The target is the ribosomal processing cysteine protease Prp from Proteinivoraceae: MVKVSFKKEKENYVGYEIVGHSGYSQHGEDIVCAAISALAQTTLLGIKKLVTEDLTYDVRSGYLKVTYPKKLTEKQRADVNLLTEAMFLGLREIEKQYEKYLKVSIVSI

The starting binder is an antibody Fv: VH: QVQLQQSGPELVRPGVSVKISCKGSGYIFAFNFMHWVKQSHAESLEWIGVIHPLFESINYNQKFKDKATMTVDISSSTAYLELARLTSEDSAIYYCARNASLGKVIDYWGQGTLVTVSS VL: DIVMTQTPKFLLVSAGDKVTITCKASQSIDDYLTWYQQKPGQSPKLLIYYASNRFAGVPDRFTGSGYGTDFTFTISTVQAEDLAVYFCQQSYSSTWTFGGGTKVEIK

In silico complex, binder last:
């Protein structure tokens, strides 16, 4: 099962974390894994290249964590929220068909 | 149809550096981890390290930290392993190997590159 | 580093025999254990991932089991084409390590 958690402070996303785990399919279901990976990596790439290079991330086999800067302009905050919301919506659609393989959550802090 | 095509055999003298290549095809090179593995003989496999091409996140086996340098060129879908200050102990077959970013499993291996260090 | 102790080092068997290979980790690796097959002159091929899952195209005579420190790989009815060296490998820790290999010969 892949677990994706988004962290929010009030209305603002502050980061996301993905943990891939044992027992997730390698064949016949690797399309689902590839889709989750593409959404998560594209969001990280998009924020890094289009919004701000001042973010932290940890990319390891079976693990991705992205933490947004605390100091963002109003435009940067809106852009980060938009890109992160798009990722969340895409993952929610995948979760609806693949709930045995993907869990998506939002954690308020 | 994932394929990892490695560069050809290297015969080199001690003290020289060598750089071997691994071209990935049939998958998205930028999004997937690339590993390097040394095989000194039929029953000796050693993990050298892993690199993520897009974000260039690198983890070396400490044994190889001062020996090996991993790099990538996304535009050519090619990973590189450079071995410095070669000795006879570096004579081995070197494999590139891929794992998908959400797993902890190598699923595809290159054909291997033989490095022979002779005096 | 996590040491992977693989036994036996060598097996000479007849076609149709059952092959059993064990792999012991020096500490718990949960189920982060992979089995590879390396035929003569070839690169390794993935057989079993996460201790017990067969990779696509792998015949059902190949099975794996275990959790924690003790893992078992079995070929239920060995065939001539199964002549190879078999490796276990852990991916639990930040440094991945292999077992010493088991050479299986068919005669």
């Amino acid at each position: 099962m892949v677990k994706v958690s988004f962290k929010k402070e009030k209305e603002n996303y502050v980061g996301y974390e993905i943990v891939g785990h044992s027992g997730y399919s390698q064949h016949g279901e690797d399309i689902v894994c590839a889709a989750i990976s593409a959404l998560a990596q594209t969001t990280l790439l998009g924020i890094k290249k289009l919004v701000t290079e001042d973010l932290t991330y940890d990319v390891r086999s079976g693990y991705l964590k992205v933490t947004y800067p605390k100091k963002l302009t109003e435009k940067q905050r809106a852009d980060v929220n938009l890109l992160t919301e798009a990722m969340f919506l895409g993952l929610r659609e995948i979760e609806k068909q693949y709930e045995k393989y993907l869990k998506v959550s939002i954690v308020s802090i | 149809q994932v394929q990892l095509q490695q560069s050809g055999p290297e015969l080199v003298r001690p003290g020289v550096s060598v750089k071997i290549s691994c071209k990935g095809s049939g998958y998205i090179f930028a999004f997937n981890f690339m590993h390097w593995v040394k095989q000194s003989h039929a029953e000796s496999l050693e993990w050298i390290g892993v690199i993520h091409p897009l974000f260039e996140s690198i983890n070396y086996n400490q044994k190889f930290k001062d020996k090996a340098t991993m790099t990538v060129d996304i535009s050519s879908s090619t990973a590189y392993l450079e071995l410095a200050r070669l000795t006879s102990e570096d004579s081995a077959i070197y494999y590139c190997a891929r794992n998908a970013s959400l797993g902890k499993v190598i699923d595809y291996w290159g054909q291997g590159t033989l490095v022979t260090v002779s005096s | 580093d996590i040491v992977m102790t693989q036994t036996p080092k060598f097996l000479l068997v007849s076609a149709g025999d059952k092959v059993t290979i064990t792999c012991k980790a020096s500490q718990s690796i949960d189920d982060y254990l992979t089995w590879y097959q390396q035929k003569p002159g070839q690169s390794p091929k993935l057989l079993i991932y996460y201790a017990s899952n067969r990779f696509a195209g792998v015949p059902d005579r190949f099975t794996g089991s275990g959790y924690g420190t003790d893992f078992t790989f079995t070929i239920s009815t060995v065939q001539a084409e199964d002549l190879a060296v078999y490796f276990c490998q852990q991916s639990y820790s930040s440094t991945w390590t292999f077992g010493g290999g088991t050479k299986v010969e068919i005669k």

The site includes a helical stretch of the target from Asp30 to Leu45, strand residues such as Val2, His21, Tyr57 and Val59, and loops at Ser22 to His27 and Ser61 to Gly62. Antibody residues are labeled heavy or light, and all others belong to the target. Numbering runs sequentially along each chain. The structures and binding effects described here are all computed, not measured. Each step modifies the best design so far, called the reference.

The first step puts lysine in place of heavy Asn99, a CDR-H3 residue that hydrogen-bonds to Ser61. In this variant, predicted recognition of the target is far poorer than in the reference. Lysine still bonds to Ser61, so the contacts do not explain the drop, though its length or charge may be unwelcome.

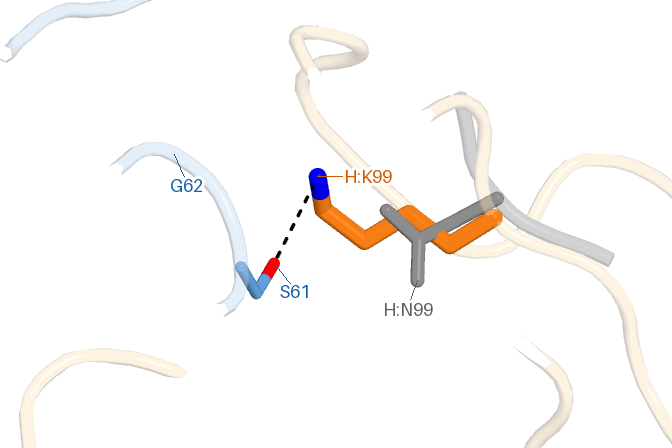
Lysine (orange) in place of heavy Asn99 (gray), with target Ser61 and Gly62 (blue). In every panel, a dashed line is a polar contact in that particular model; the text counts only contacts that most of the models share.

Next come tryptophan in place of heavy Phe55 and arginine in place of heavy Ser101. The phenylalanine, in CDR-H2, rests against Gln41, Leu44, Tyr57 and Val59, while the serine, in CDR-H3, hydrogen-bonds to Ser37, Gln41 and Gly62. This variant is predicted to bind much like the reference and is set aside. Tryptophan keeps the ring's neighbors and adds Leu45, and arginine forms a salt bridge with Asp30. These gains may merely offset the serine's lost bonds.

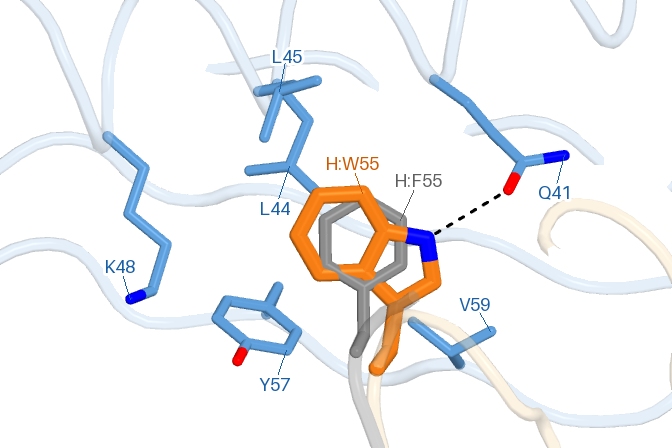
Tryptophan in place of heavy Phe55, with target Gln41, Leu44, Leu45, Tyr57 and Val59.

Aspartate in place of heavy Gly103 is paired with lysine in place of light Tyr50, in CDR-L2. The glycine grazes Ser61 and Gly62, and the tyrosine His21, Ser22 and Tyr24. The modeled complex suggests that this pair greatly loosens binding. Neither new residue holds a steady contact and the antibody docks differently, perhaps because the added charges are hard to accommodate.

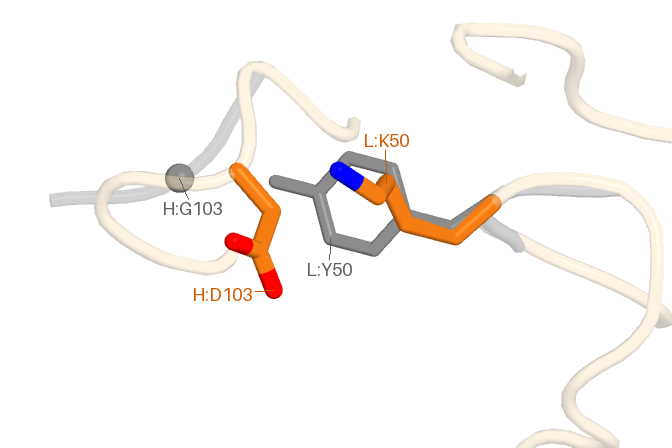
Aspartate in place of heavy Gly103 and lysine in place of light Tyr50, with the old binder overlaid on the new pose.

Valine in place of heavy Ser101 comes with histidine in place of light Tyr49. The serine bonds to Ser37, Gln41 and Gly62, and the framework tyrosine brushes the loop from Tyr24 to His27. With both introduced, the predicted verdict is improvement, and this becomes the reference. Valine sits against Cys33, while histidine only skims the loop. A nonpolar residue may suit this helix face, but neither substitution is tested alone.

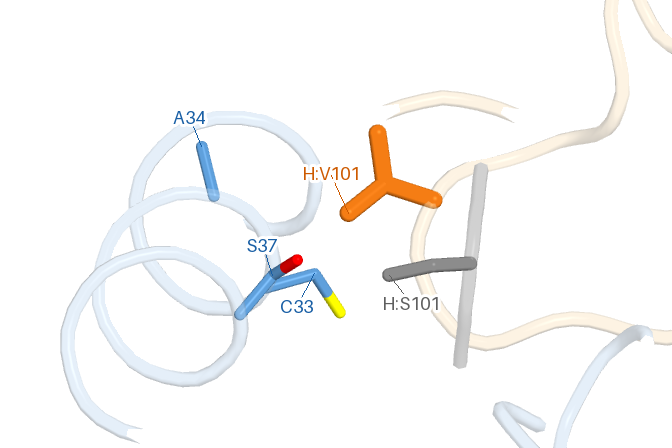
Valine in place of heavy Ser101, with target Cys33, Ala34 and Ser37 and the old binder overlaid on the new pose.

Proline then goes in place of heavy Val101, the neighbor of Cys33. Given this substitution, the variant is expected to surpass the reference, and it is carried forward. Proline covers both Cys33 and Ala34, while heavy Leu54 reaches Leu45 and light Asn53 bonds to the Gly23 backbone. Its ring probably holds CDR-H3 in a shape that fits the helix.

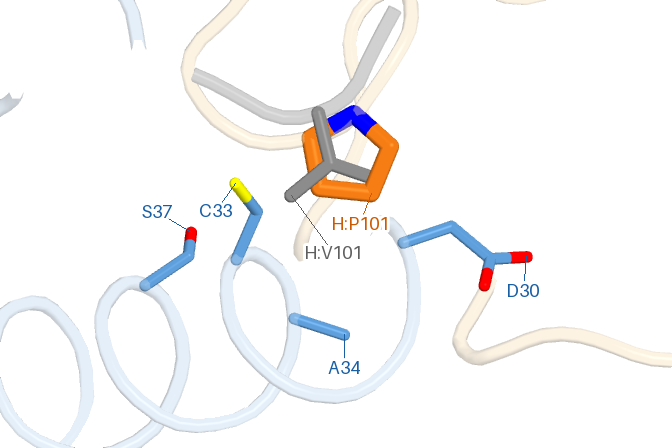
Proline in place of heavy Val101, with target Asp30, Cys33, Ala34 and Ser37.

Another step tries glycine in place of heavy Pro101, which lies against Cys33 and Ala34. Edited this way, the antibody is predicted to bind far less strongly, so proline stays. Glycine only grazes Ser37 and Gln41, and heavy Leu102 trades Val2 for other partners. Removing the ring likely costs both packing and loop rigidity.

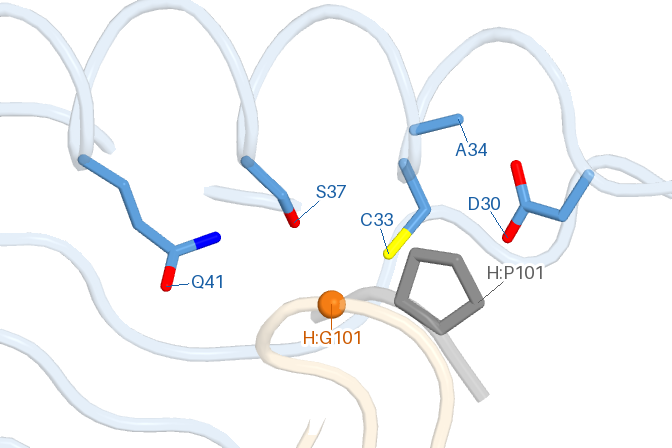
Glycine in place of heavy Pro101, with target Cys33, Ala34, Ser37 and Gln41.

Leucines now go in place of heavy Phe33 and light Tyr50. The phenylalanine, in CDR-H1, spans Val59, Arg60 and Ser61, and the tyrosine leans on His21. Predicted recognition improves over the reference, and both substitutions are kept. Heavy Leu33 retains Arg60, light Leu50 meets His21 and Ser22, and heavy Ala100 and heavy Pro101 pick up Tyr24. The smaller side chains may together let the antibody settle against this loop.

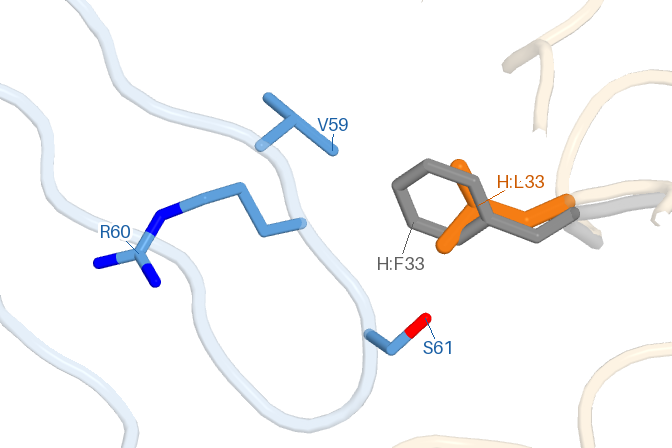
Leucine in place of heavy Phe33, with target Val59, Arg60 and Ser61.

Histidine in place of heavy Phe55 is combined with phenylalanine in place of heavy Gly103. The old ring contacts Gln41, Leu44, Leu45, Tyr57 and Val59, and the glycine backbone now bonds to Tyr24 and Gly62. This variant is a much weaker predicted binder than the reference. Histidine misses Leu45, and although the new phenylalanine reaches Cys33, CDR-H3 gives up contacts with Tyr24 and Ile18. Lost hydrophobic coverage, crowding in the loop, or both could be responsible.

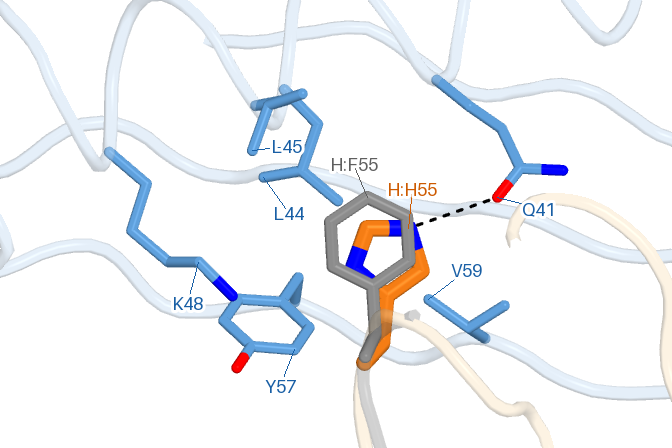
Histidine in place of heavy Phe55, with target Gln41, Leu44, Leu45, Tyr57 and Val59.

The following step puts leucine in place of heavy Phe55, on that same patch, and histidine in place of light Phe55, which lies against Tyr24. The modeled complex points to much looser binding. Leucine no longer covers Gln41 or Leu45, and histidine leaves Tyr24 and only skims Ser25. Either site may need a large hydrophobic ring.

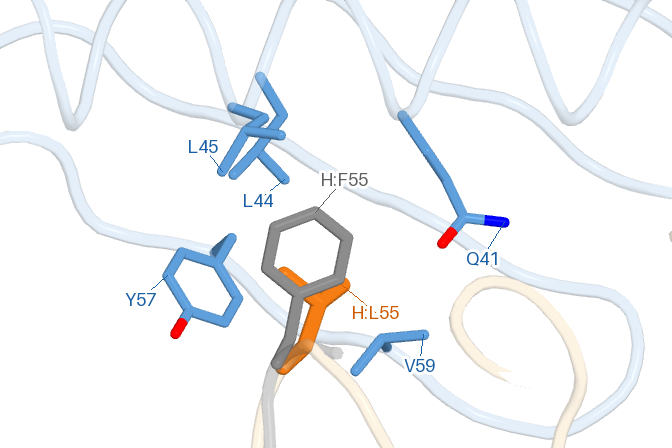
Leucine in place of heavy Phe55, with target Gln41, Leu44, Leu45, Tyr57 and Val59.

In CDR-L2, isoleucine goes in place of light Asn53, which touches Gly23, and phenylalanine in place of light Ala56, which shares a backbone hydrogen bond with Tyr24. The computed verdict is essentially no change, and the reference stands. Both contacts survive, and phenylalanine spreads over Ser25, Gln26 and His27, while light Arg54 loses its bond to Ser25. Extra coverage here seems to bring little net benefit.

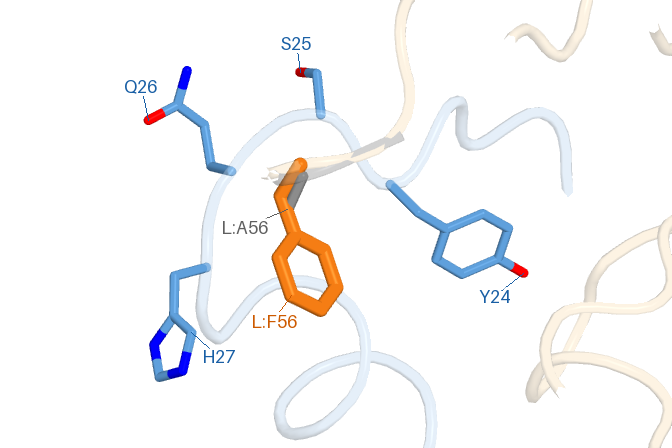
Phenylalanine in place of light Ala56, with target Tyr24, Ser25, Gln26 and His27.

Isoleucine in place of heavy Leu102 accompanies tyrosine in place of light Asp31. The leucine nestles among Val2, Ile18, Ile36 and Ser37, and the aspartate, in CDR-L1, hydrogen-bonds to His21. Given this pair, the variant is expected to fall far short of the reference. Isoleucine gains Cys33 but loses Ile18 and Ile36, and tyrosine touches His21 without the bond. Branching nearer the backbone may fit the hydrophobic pocket poorly, though the lost bond could also matter.

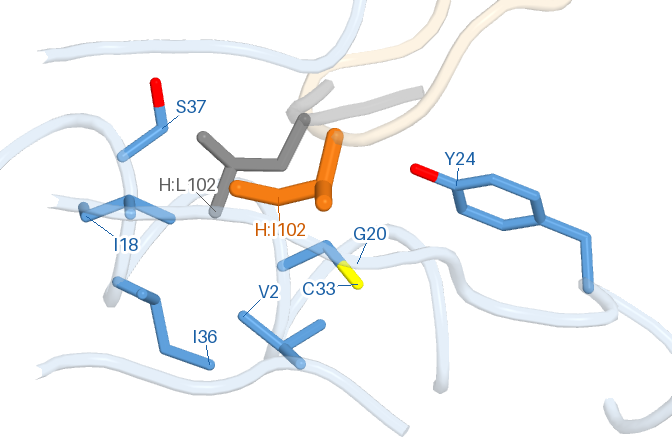
Isoleucine in place of heavy Leu102, with target Val2, Ile18, Tyr24, Cys33, Ile36 and Ser37.

Next are glutamine in place of heavy Gly103, whose backbone bonds to Tyr24 and Gly62, and histidine in place of light Tyr32, which rests on His21. So edited, the antibody is predicted to bind less strongly. Glutamine keeps the Gly62 bond and adds others to Ser22 and Ser61, but histidine has no steady partner, and heavy Pro101 and heavy Val105 let go of Tyr24. The new bonds apparently do not repay those losses.

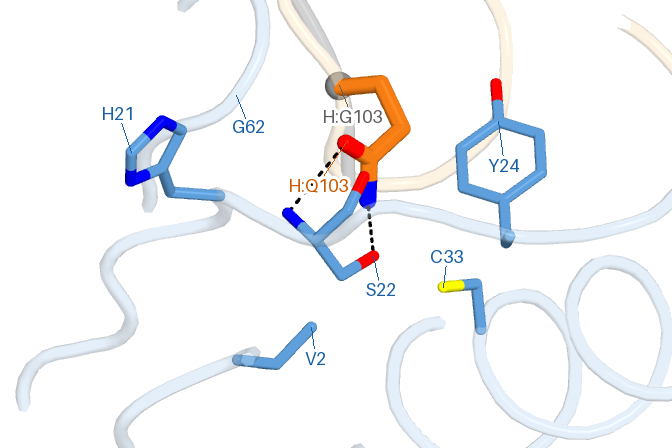
Glutamine in place of heavy Gly103, with target His21, Ser22, Tyr24 and Gly62.

Leucine in place of heavy Phe55 is now paired with isoleucine in place of heavy Leu102. The original residues occupy the patch around Leu44 and the pocket around Ile18, respectively. Predicted recognition is far poorer than in the reference. Leucine gains Lys48 but loses Gln41, Leu45 and Val59, and isoleucine again misses Ile18. Both remain hydrophobic, which suggests that shape matters at one or both sites.

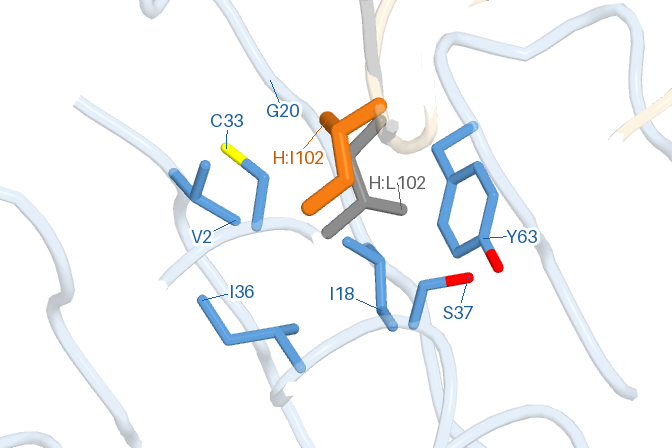
Isoleucine in place of heavy Leu102, with target Val2, Ile18, Cys33, Ile36 and Ser37.

Aspartate goes in place of heavy Asn99, which both touches and bonds to Ser61. This variant is about the same as the reference in predicted binding and is not adopted. Aspartate holds Ser61 in the same way, while backbone bonding shifts from heavy Gly103 to heavy Leu102, which engages His21 and Ser22. Unlike lysine, aspartate is close to asparagine in size, which may explain the tolerance.

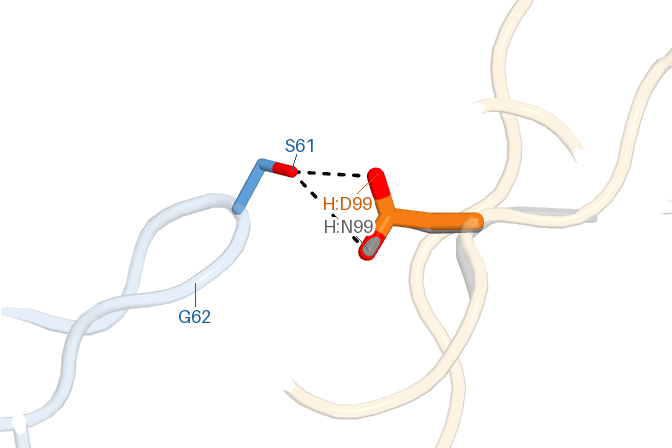
Aspartate in place of heavy Asn99, with target Ser61 and Gly62.

Alanine in place of heavy Leu33, the partner of Arg60, comes with serine in place of heavy Gly103, the partner of Tyr24 and Gly62. The modeled complex suggests that binding loosens sharply. Alanine makes no lasting contact, serine keeps only the Gly62 bond, and heavy Leu102 slips off Ile18. Alanine may be too short, and even a small side chain may disturb the glycine's stretch of loop.

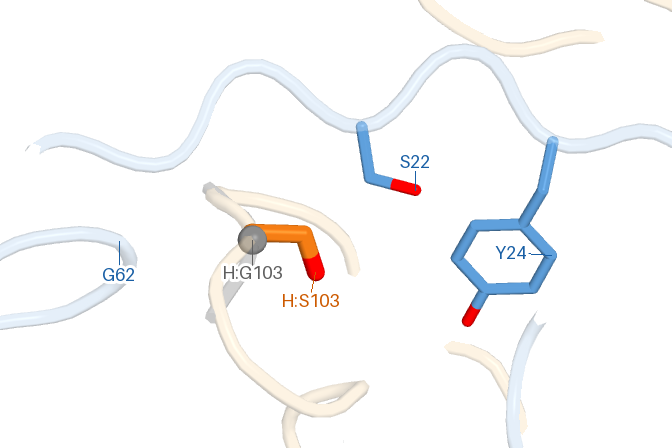
Serine in place of heavy Gly103, with target Ser22, Tyr24 and Gly62.

Glutamine goes in place of light Asn53, which lies against Gly23. With this substitution, the predicted verdict is no appreciable change, and asparagine stays. Glutamine keeps Gly23 and adds a hydrogen bond to Ser25, which may be worth little more than the bonds to water it replaces.

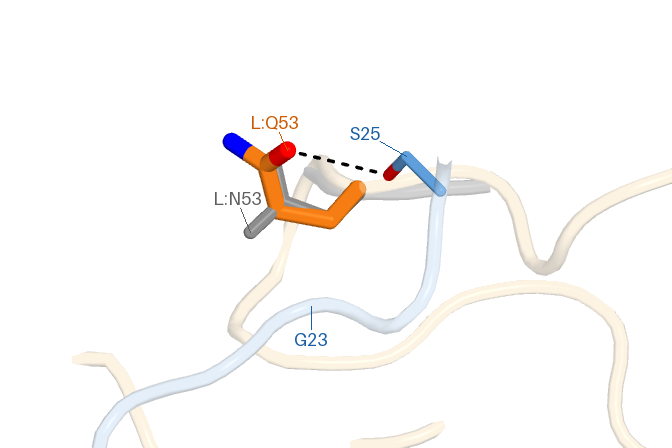
Glutamine in place of light Asn53, with target Gly23 and Ser25.

The best design overall carries heavy Leu33, heavy Pro101, light His49 and light Leu50. It is predicted to bind far better than the starting antibody, and its interface is modeled with confidence.

Its sequence is: VH: QVQLQQSGPELVRPGVSVKISCKGSGYIFAFNLMHWVKQSHAESLEWIGVIHPLFESINYNQKFKDKATMTVDISSSTAYLELARLTSEDSAIYYCARNAPLGKVIDYWGQGTLVTVSS VL: DIVMTQTPKFLLVSAGDKVTITCKASQSIDDYLTWYQQKPGQSPKLLIHLASNRFAGVPDRFTGSGYGTDFTFTISTVQAEDLAVYFCQQSYSSTWTFGGGTKVEIK

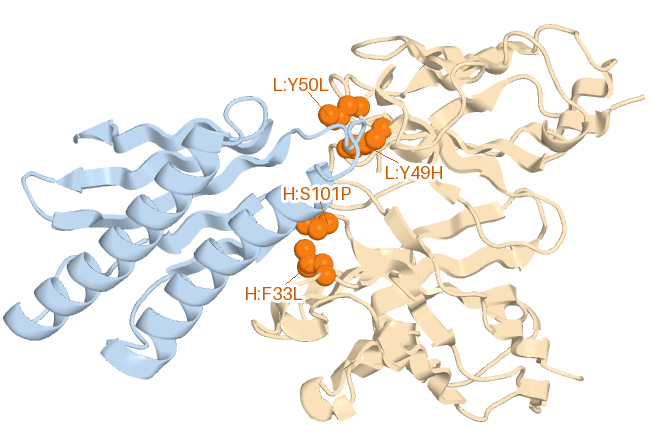
The final complex, with the target pale blue, the binder pale orange and the side chains that differ from the start as orange spheres.

For this target, the predictions favor a closely fitted CDR-H3. Single substitutions give the clearest evidence: proline at heavy 101, against Cys33 and Ala34, and a short polar residue at heavy 99, beside Ser61. Paired substitutions point, less firmly, to leucine at heavy 102 for the Ile18 pocket, glycine at heavy 103, and a large aromatic ring at heavy 55 for the patch around Leu44 and Leu45. Leucines at heavy 33 and light 50 are favored together. Around this core, heavy Phe31 and heavy His52 hold Gln41, light Asp31 and light Tyr32 hold His21, and light His49 and light Phe55 join CDR-H3 around Tyr24.

The predictions argue against lysine at heavy 99 and glycine at heavy 101. Every pair that replaces heavy Gly103, shrinks heavy Phe55 or puts isoleucine at heavy 102 also does worse. Added contacts from Ser25 to His27 bring no clear predicted gain, so preserving the fit around Tyr24 and the hydrophobic patches appears to matter more than enlarging the interface.